# Designing an antibody against ribonuclease VapC

The target is ribonuclease VapC from Rhodospirillales, and the binder is an antibody Fv.

Target sequence: MSVVIDASVTLAWLFPEEKDDAIDTLWDRIITEGAVAPALWSLEVTNALLMAERRRRVTADEVAGFISQLGRVDVTLVAPPLPADTHLIVMLARAHRLTIYDAAYLALAHSRDLPLASLDAELIAAAKAIRVPVLPA

Starting heavy and light chains: VH: EVKLEESGGGLVQPGRSMKLSCVASGFEFSKIYMNWVRQSPEKGLEWIAQIKIKSLNYETYYSDSVKGRFTISRDDSKSSVYLQMKNLRSEDMGIYYCTWFGRNEDNWGQGTSVTVSS VL: DVVMTQTPLSLPVSLGDQASISCRSSQSLVEYDGNSNLHWYLQKPGQSPKLLIHRVSNRASGVPDRFSGSGSGTDFTLKISRVEAEDLGVYFCSQRGYMPITFGGGTKLELK

The two are predicted to dock like this:
């Protein structure tokens, strides 16, 4: 069974100092079974890696290595809906005070009946409120 | 249990050299970035250097205050990290800790004292 | 470098008092997971610093619940609801989301 991933859980896996046993176990599953994400996920991850480089936590060579590591994972990207079809995303963003970007992840998990893998506290709280399973548990 | 034990400090004259050692146990040393942090009355706690792991080519980072004078290194087979300090100055005086910083925990050694006095 | 500014520098208290220590960063400490990369340490006399609170509000193992942390972005607070003798020492805030890792100047919690 697949899982919806966001940038937070992805970066925790990529950065050696950020991962623990729970993140490693989750990503062993993801590598085997694949993952799903809104298409914006690729830009969010890449932007977070660039910010880490600007904060001097990583070098450009390390960023390239992390991108290569991600290339070995089967992530299915879901195109954003047309504006007329954004009702669920907007409803979730309003109800849970999420950005539209965060609500897109939650809406995808909800509409596909998939668990959400995230470390973002506000997104996790919203997922629990609408009974979307959250990983790691 | 996690244990970090520094050694090699003492009295040194300005301009001279000194090498600090830290021996680690109780965790997977080779998978952990290691750091040196020093403490002085004038500057408080000051991060000095970091060394990354083998998969990141043991890359090193230094504070501007020590760059060019200090060298951090590690020996994963001995679970040890080192700080080679050259051309010591009075402002380098303090207690030097080896440390590592994790997501939910960190660990500090007991510290080793470096006194720079003419 | 991210500058960490603590106030006050010295905080004289009586046992049983509530204590509050402020930390301000020169840059936002918000990380990719929405949490701020802000940590609190206590250093008792003759000891190395010991992690007290990580990521703003999460108590480290063995830390009593009279310690609480709050804040986001650039402004953070550590509170002690009832100061006990074992709480005396120097408190530091720290960030490690930016290199170099930086620490606040410390707040000495001491008896009046």
């Amino acid at each position: 069974m697949s899982v919806v991933i966001d940038a937070s859980v992805t970066l925790a896996w990529l950065f050696p100092e950020e991962k623990d046993d729970a993140i490693d176990t989750l990503w062993d599953r993801i590598i085997t079974e694949g993952a799903v994400a809104p298409a914006l996920w690729s830009l969010e991850v890449t932007n977070a890696l660039l910010m880490a480089e600007r904060r001097r936590r990583v070098t450009a060579d390390e960023v390239a290595g992390f991108i290569s590591q991600l290339g070995r994972v089967d992530v299915t990207l879901v195109a954003p809906p047309l504006p007329a079809d954004t009702h669920l995303i907007v409803m979730l963003a309003r109800a849970h005070r999420l950005t539209i970007y965060d609500a897109a992840y939650l809406a995808l998990a909800h509409s596909r009946d998939l668990p959400l893998a995230s470390l973002d506290a506000e997104l996790i709280a919203a997922a629990k409120a609408i009974r979307v399973p959250v990983l790691p548990a | 249990e996690v244990k970090l034990e520094e050694s090699g400090g003492g009295l040194v004259q300005p301009g001279r050299s000194m090498k600090l050692s830290c021996v680690a146990s109780g965790f997977e040393f080779s998978k952990i970035y290691m750091n040196w942090v020093r403490q002085s009355p004038e500057k408080g706690l000051e991060w000095i250097a970091q060394i990354k792991i083998k998969s990141l080519n043991y890359e090193t980072y230094y504070s501007d205050s020590v760059k060019g004078r200090f060298t951090i290194s590690r020996d994963d087979s001995k679970s040890s990290v080192y700080l080679q300090m050259k051309n010591l100055r009075s402002e380098d005086m303090g207690i030097y800790y080896c440390t590592w910083f994790g997501r939910n925990e960190d660990n500090w050694g007991q510290g080793t004292s470096v006194t720079v006095s003419s | 470098d991210v500058v960490m500014t603590q106030t006050p520098l010295s905080l004289p208290v009586s046992l049983g008092d509530q204590a509050s220590i402020s930390c301000r960063s020169s840059q936002s400490l918000v990380e990719y997971d929405g949490n701020s990369n802000l940590h609190w340490y206590l250093q008792k006399p003759g000891q190395s610093p010991k992690l007290l609170i990580h990521r703003v509000s999460n108590r480290a193992s063995g830390v009593p619940d009279r310690f609480s942390g709050s804040g986001s972005g650039t402004d953070f607070t550590l509170k002690i609801s009832r100061v006990e003798a074992e709480d005396l020492g120097v408190y530091f805030c720290s960030q490690r989301g930016y290199m170099p890792i930086t620490f606040g100047g410390g707040t000495k919690l001491e008896l009046k």

The site spans target helices and loops, with acidic residues (D6, E17, E18, D20, E62, D102, D120), nonpolar ones (L11, P16, F66, L119) and a basic stretch, R55 to R57. Numbering is sequential along each chain. All structures and binding effects here are computed, not observed. Each design is compared with the reference, the best so far.

## Design 1

Problem: Predict the consequence of heavy R103K, light S28Y and light Y32R for target engagement.

Solution: Probably much weaker engagement, with no reliable pose. In the reference, heavy R103 forms a salt bridge with target E18, light Y32 rests against target S8, L11 and F15, and light S28 grazes target R55. Replacing a ring with a charge beside nonpolar residues may be costly, but no substitution is isolated.

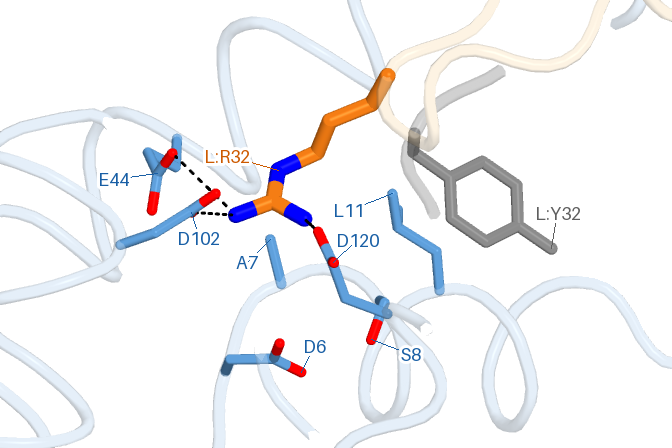
Light Y32R near target S8, L11 and E44, with the old side chain gray, the new one orange and target residues blue. Dashes in these pictures mark polar contacts in a single prediction; the text follows the consensus of the predictions, so the two can differ.

## Design 2

Problem: Would heavy L56R with light D33Q give me a better binder?

Solution: Yes, a far better one is predicted, and it becomes the reference. Heavy R56 adds a salt bridge to the existing contact with target E62. Light D33 only skirted the target, whereas Q33 lies against target T99 and Y101 and bonds to E44 through its backbone. Both substitutions plausibly suit acidic surroundings.

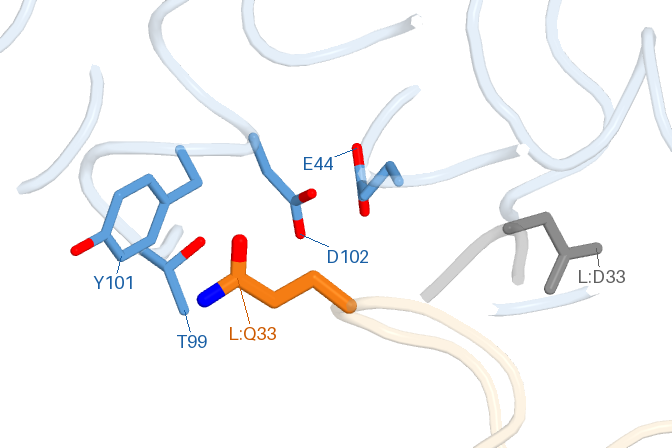
Light D33Q near target E44, T99 and Y101, with the old binder laid onto the new pose.

## Design 3

Problem: Heavy K52Q, light Y32L and light Q33L would impair recognition. True?

Solution: True, predicted recognition falls sharply. Heavy position 52 loses its salt bridge with target E62. Light L32 reaches target E44 and A48 but misses the tyrosine's contacts with A7, S8 and L11, while light L33 is left against S8. Lost charge pairing and lost packing may both matter.

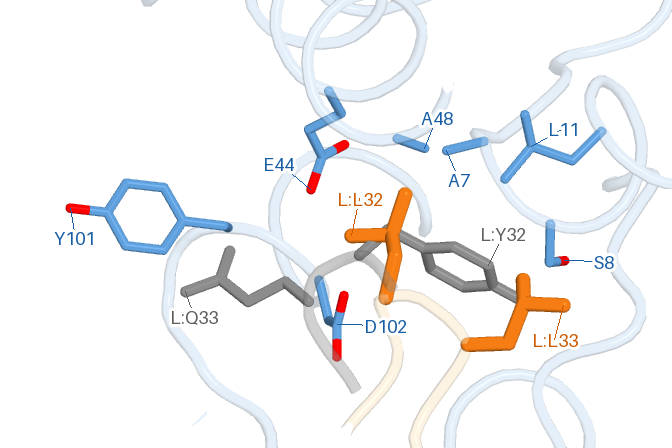
Light Y32L and Q33L near target A7, S8, L11 and E44.

## Design 4

Problem: Do heavy F101V, light L29V and light S57E compromise recognition?

Solution: Yes, severely, by prediction. Both valines remain marginal contacts, at target E17 and R55 respectively, and light E57 moves closer to target A121. These contacts explain little; the smaller side chains may support their loops less well.

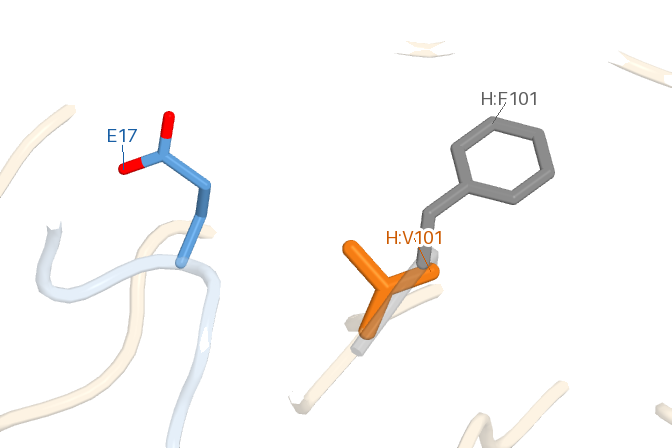
Heavy F101V near target E17.

## Design 5

Problem: Do heavy R56M and light G34P impair binding?

Solution: Yes, predicted binding is impaired. Heavy M56 lies against target E62 and F66 but cannot keep the salt bridge. Light position 34 still only brushes target D102 and D120, yet neighbouring light Q33 loses its Y101 contact, so proline may reshape that loop.

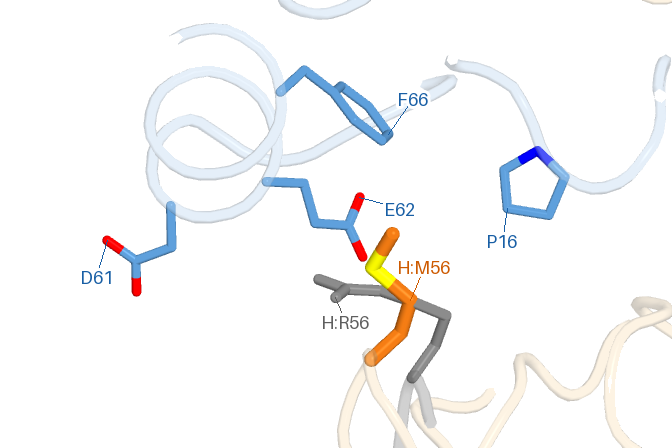
Heavy R56M near target E62 and F66.

## Design 6

Problem: Predict the consequence of heavy Y33F and light Y98W for engagement.

Solution: Probably little change, so the reference stays. Heavy F33 keeps contact with target E17 and adds P16. Light W98 loses the hydrogen bond to target R55 but still lies against it. Aromatic packing may matter more than either hydroxyl.

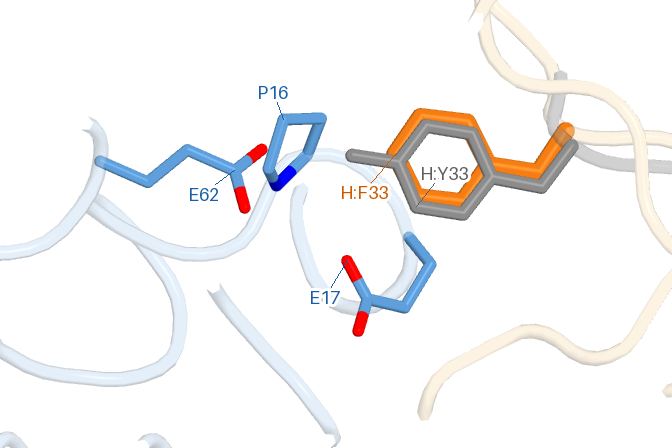
Heavy Y33F near target P16 and E17.

## Design 7

Problem: Would light V30Q with light Y98L give me a better binder?

Solution: No, a far worse one is predicted, without a dependable pose. In the reference, both residues hydrogen-bond to target R55, light V30 through its backbone. Removing the ring or disturbing the loop could loosen this anchor.

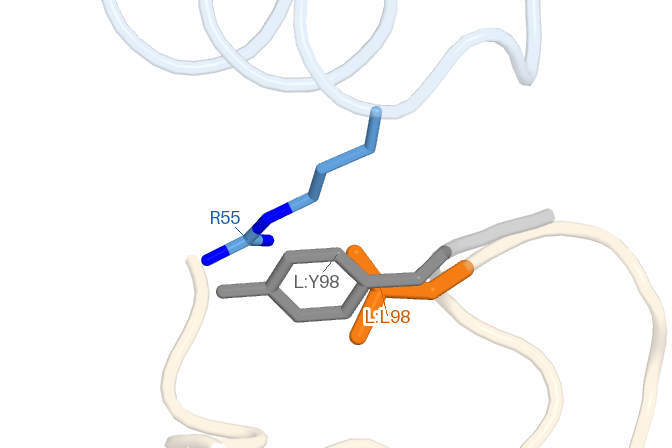
Light Y98L near target R55.

## Design 8

Problem: Heavy E105S, light Q33D and light N37D would impair recognition. True?

Solution: True, recognition is expected to suffer. Heavy position 105 has no lasting contact either way. Light D33 gives up target E44, T99 and Y101, and light position 37 loses its faint touch on target R57. The acidic surface probably disfavors the added carboxylates.

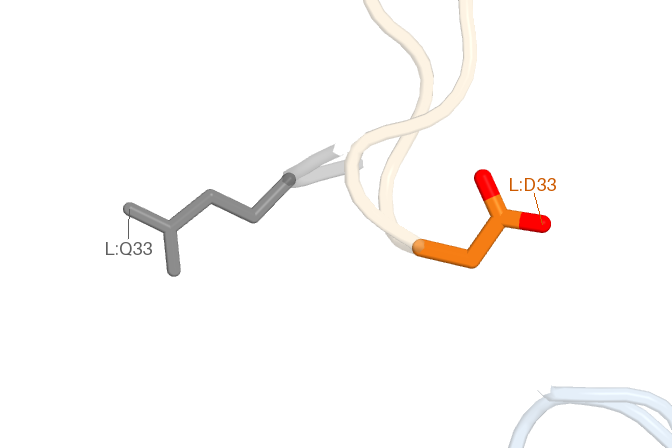
Light Q33D, with the old binder laid onto the new pose and no target residue close enough to draw.

## Design 9

Problem: Do heavy Y33R and heavy R103S compromise recognition?

Solution: Yes, predicted recognition drops steeply, and no pose is trustworthy. In the reference, heavy Y33 rests on target E17, while heavy R103 contacts target E18 and L119 and pairs with D20. Serine lacks that reach and charge, though losing the ring may also contribute.

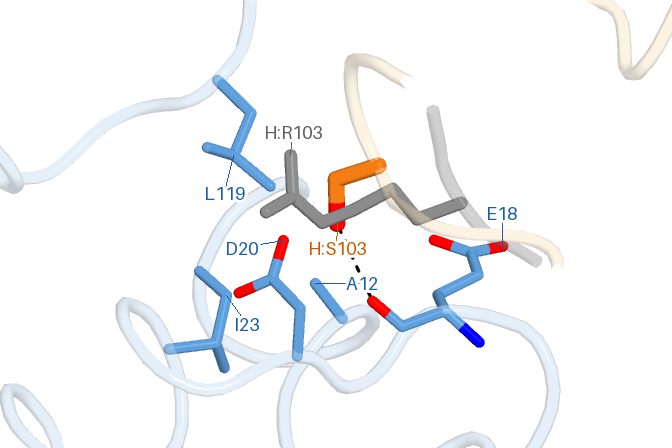
Heavy R103S near target E18, D20 and L119.

## Design 10

Problem: Do heavy R56N and light N37E impair binding?

Solution: Yes, modelled binding is much weaker. Heavy N56 trades packing and a salt bridge with target E62 for a hydrogen bond. Light position 37, previously just touching target R57, now places a negative charge near target E18, which is probably repulsive.

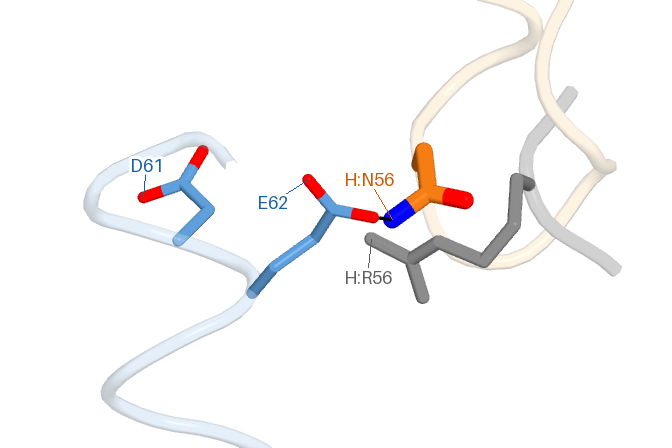
Heavy R56N near target D61 and E62.

## Design 11

Problem: Predict the consequence of heavy I32Y and heavy G102K for engagement.

Solution: Probably stronger engagement, making this the reference. Heavy position 32, formerly out of contact, now grazes target P16 and D21. Heavy K102 brushes target E17, as glycine did, and also K19. Elsewhere, heavy K31 pairs with target D24, while heavy R103 loses its salt bridge to D20. The substitutions' own contacts are too faint to explain much, though positive charge may suit this acidic loop.

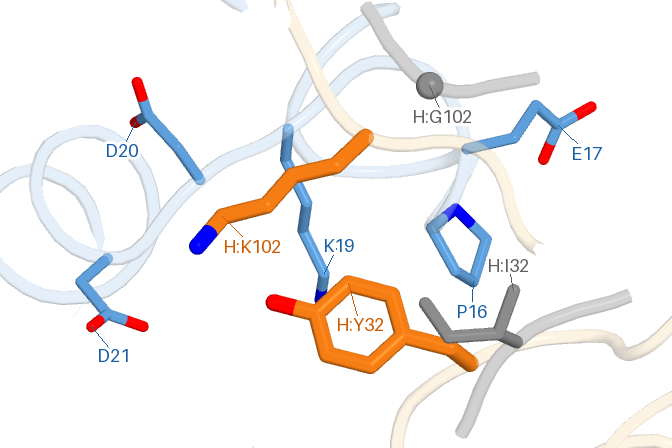
Heavy G102K and I32Y near target P16, E17, K19 and D21.

## Design 12

Problem: Would heavy K31D, R56L and F101K give me a better binder?

Solution: Yes, a better one is predicted, and it becomes the reference. Heavy K101 hydrogen-bonds to the backbone of target E17, where phenylalanine only packed. Heavy L56 keeps contact with target E62 and F66 but loses a bond to Q69. Heavy D31 gives up the salt bridge to target D24, while heavy Y32 settles onto P16. The gains apparently outweigh the losses, so arginine seems dispensable at position 56.

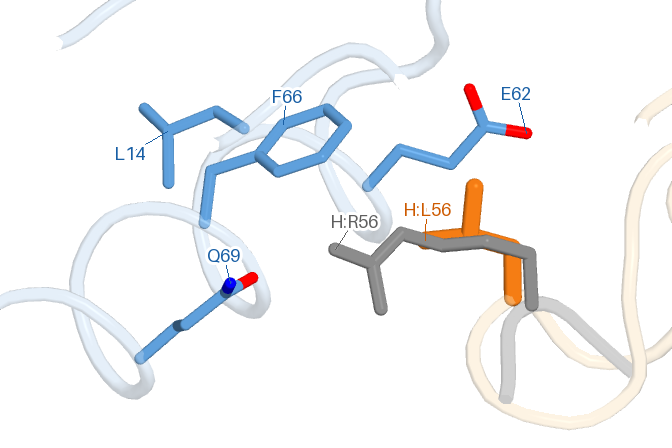
Heavy R56L near target E62, F66 and Q69.

## Design 13

Problem: Heavy Y33F and light Y98I would impair recognition. True?

Solution: True, according to the prediction. Heavy F33 retains target P16 and E17, while light I98 touches target R55 without the hydrogen bond. Y33F was tolerated alongside tryptophan in design 6, which points to the missing ring at position 98, although the references differ.

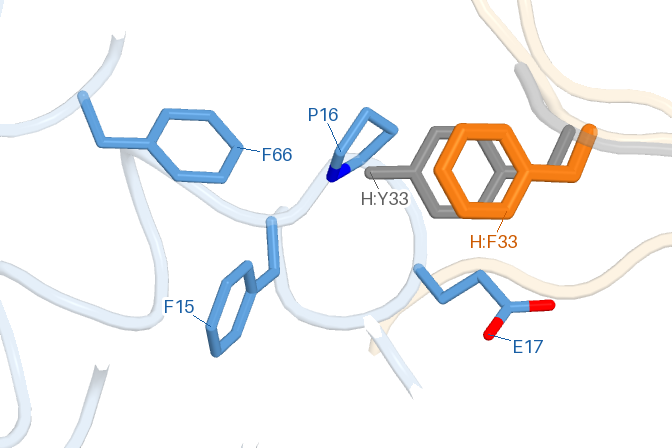
Heavy Y33F near target P16 and E17.

## Design 14

Problem: Do heavy D31K and heavy K101Y compromise recognition?

Solution: Yes, predicted recognition declines. Heavy K31, replacing a residue that grazed target P16, gains salt bridges to D21 and D24. However, heavy Y101 merely rests on target E17, losing the bond to its backbone, and heavy Y32 loses its packing on P16. The new salt bridges apparently do not compensate.

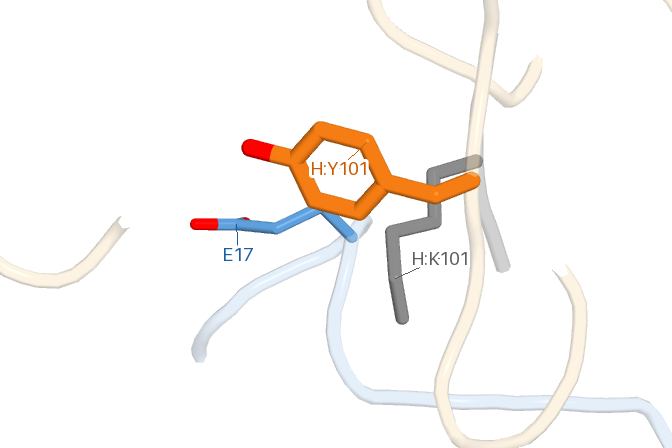
Heavy K101Y near target E17.

## Design 15

Problem: Do heavy Y33P and light Y98E impair binding?

Solution: Yes, weaker binding is expected. Heavy P33 keeps target P16 but loses E17, and the salt bridge from heavy K52 to target E62 disappears. Light E98 touches target R55 but loses the hydrogen bond and forms no salt bridge. Either lost ring could be responsible.

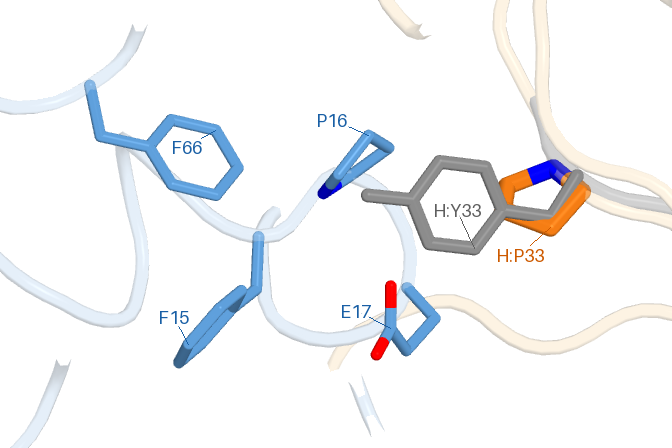
Heavy Y33P near target P16 and E17.

## Design 16

Problem: Predict the consequence of heavy Y32V, light V30L and light Q33D for engagement.

Solution: Probably weaker engagement. Heavy V32 no longer reaches target P16, while light L30 preserves the backbone bond to target R55. Light Q33 had hydrogen-bonded to target D6, D102, D120 and the backbone of A7 and S8; aspartate only grazes D120. It probably fails here because it cannot donate those bonds and repels the acids.

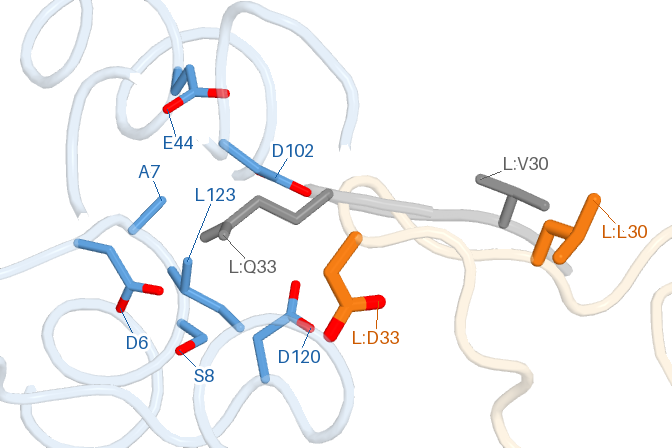
Light Q33D and V30L near target D6, A7, S8, D102 and D120.

## The overall best

Design 12 is the best, with a confidently modelled interface and far better predicted binding than the start. It carries heavy K31D, I32Y, F101K and G102K and light D33Q, with heavy position 56 back to leucine.

Final sequences: VH: EVKLEESGGGLVQPGRSMKLSCVASGFEFSDYYMNWVRQSPEKGLEWIAQIKIKSLNYETYYSDSVKGRFTISRDDSKSSVYLQMKNLRSEDMGIYYCTWKKRNEDNWGQGTSVTVSS VL: DVVMTQTPLSLPVSLGDQASISCRSSQSLVEYQGNSNLHWYLQKPGQSPKLLIHRVSNRASGVPDRFSGSGSGTDFTLKISRVEAEDLGVYFCSQRGYMPITFGGGTKLELK

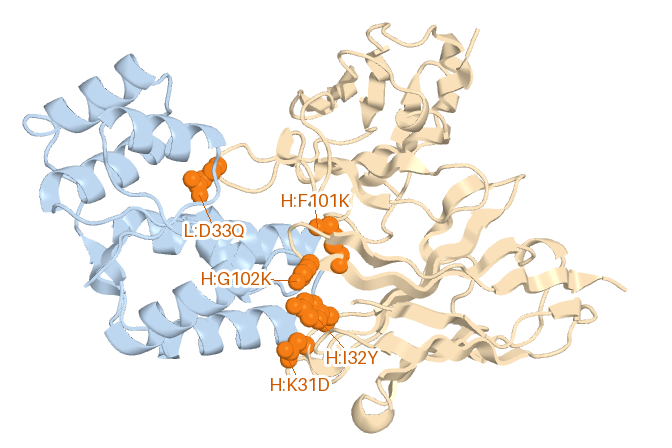
The final complex, with the target pale blue, the binder pale orange and side chains that differ from the start as orange spheres.

## What this target wants

Because substitutions came in groups, individual preferences are inferences. The predictions favor a neutral hydrogen-bond donor, glutamine, at light 33 among target D6, D102 and D120. Along the target's E17 to D20 loop they favor long, basic side chains, heavy K101 and R103, and at target E62 a salt bridge from heavy K52. Heavy 56 accepts leucine or arginine.

They also favor aromatic rings: heavy 32 and 33 at target P16, light 32 against target A7, S8 and L11, and light 98 against target R55, which the backbones of light V30 and M99 also hold.

The predictions argue against acids at light 33 or 37, replacing those rings with nonaromatic side chains, and shortening heavy R103. An extra salt bridge alone is no guarantee of better predicted binding.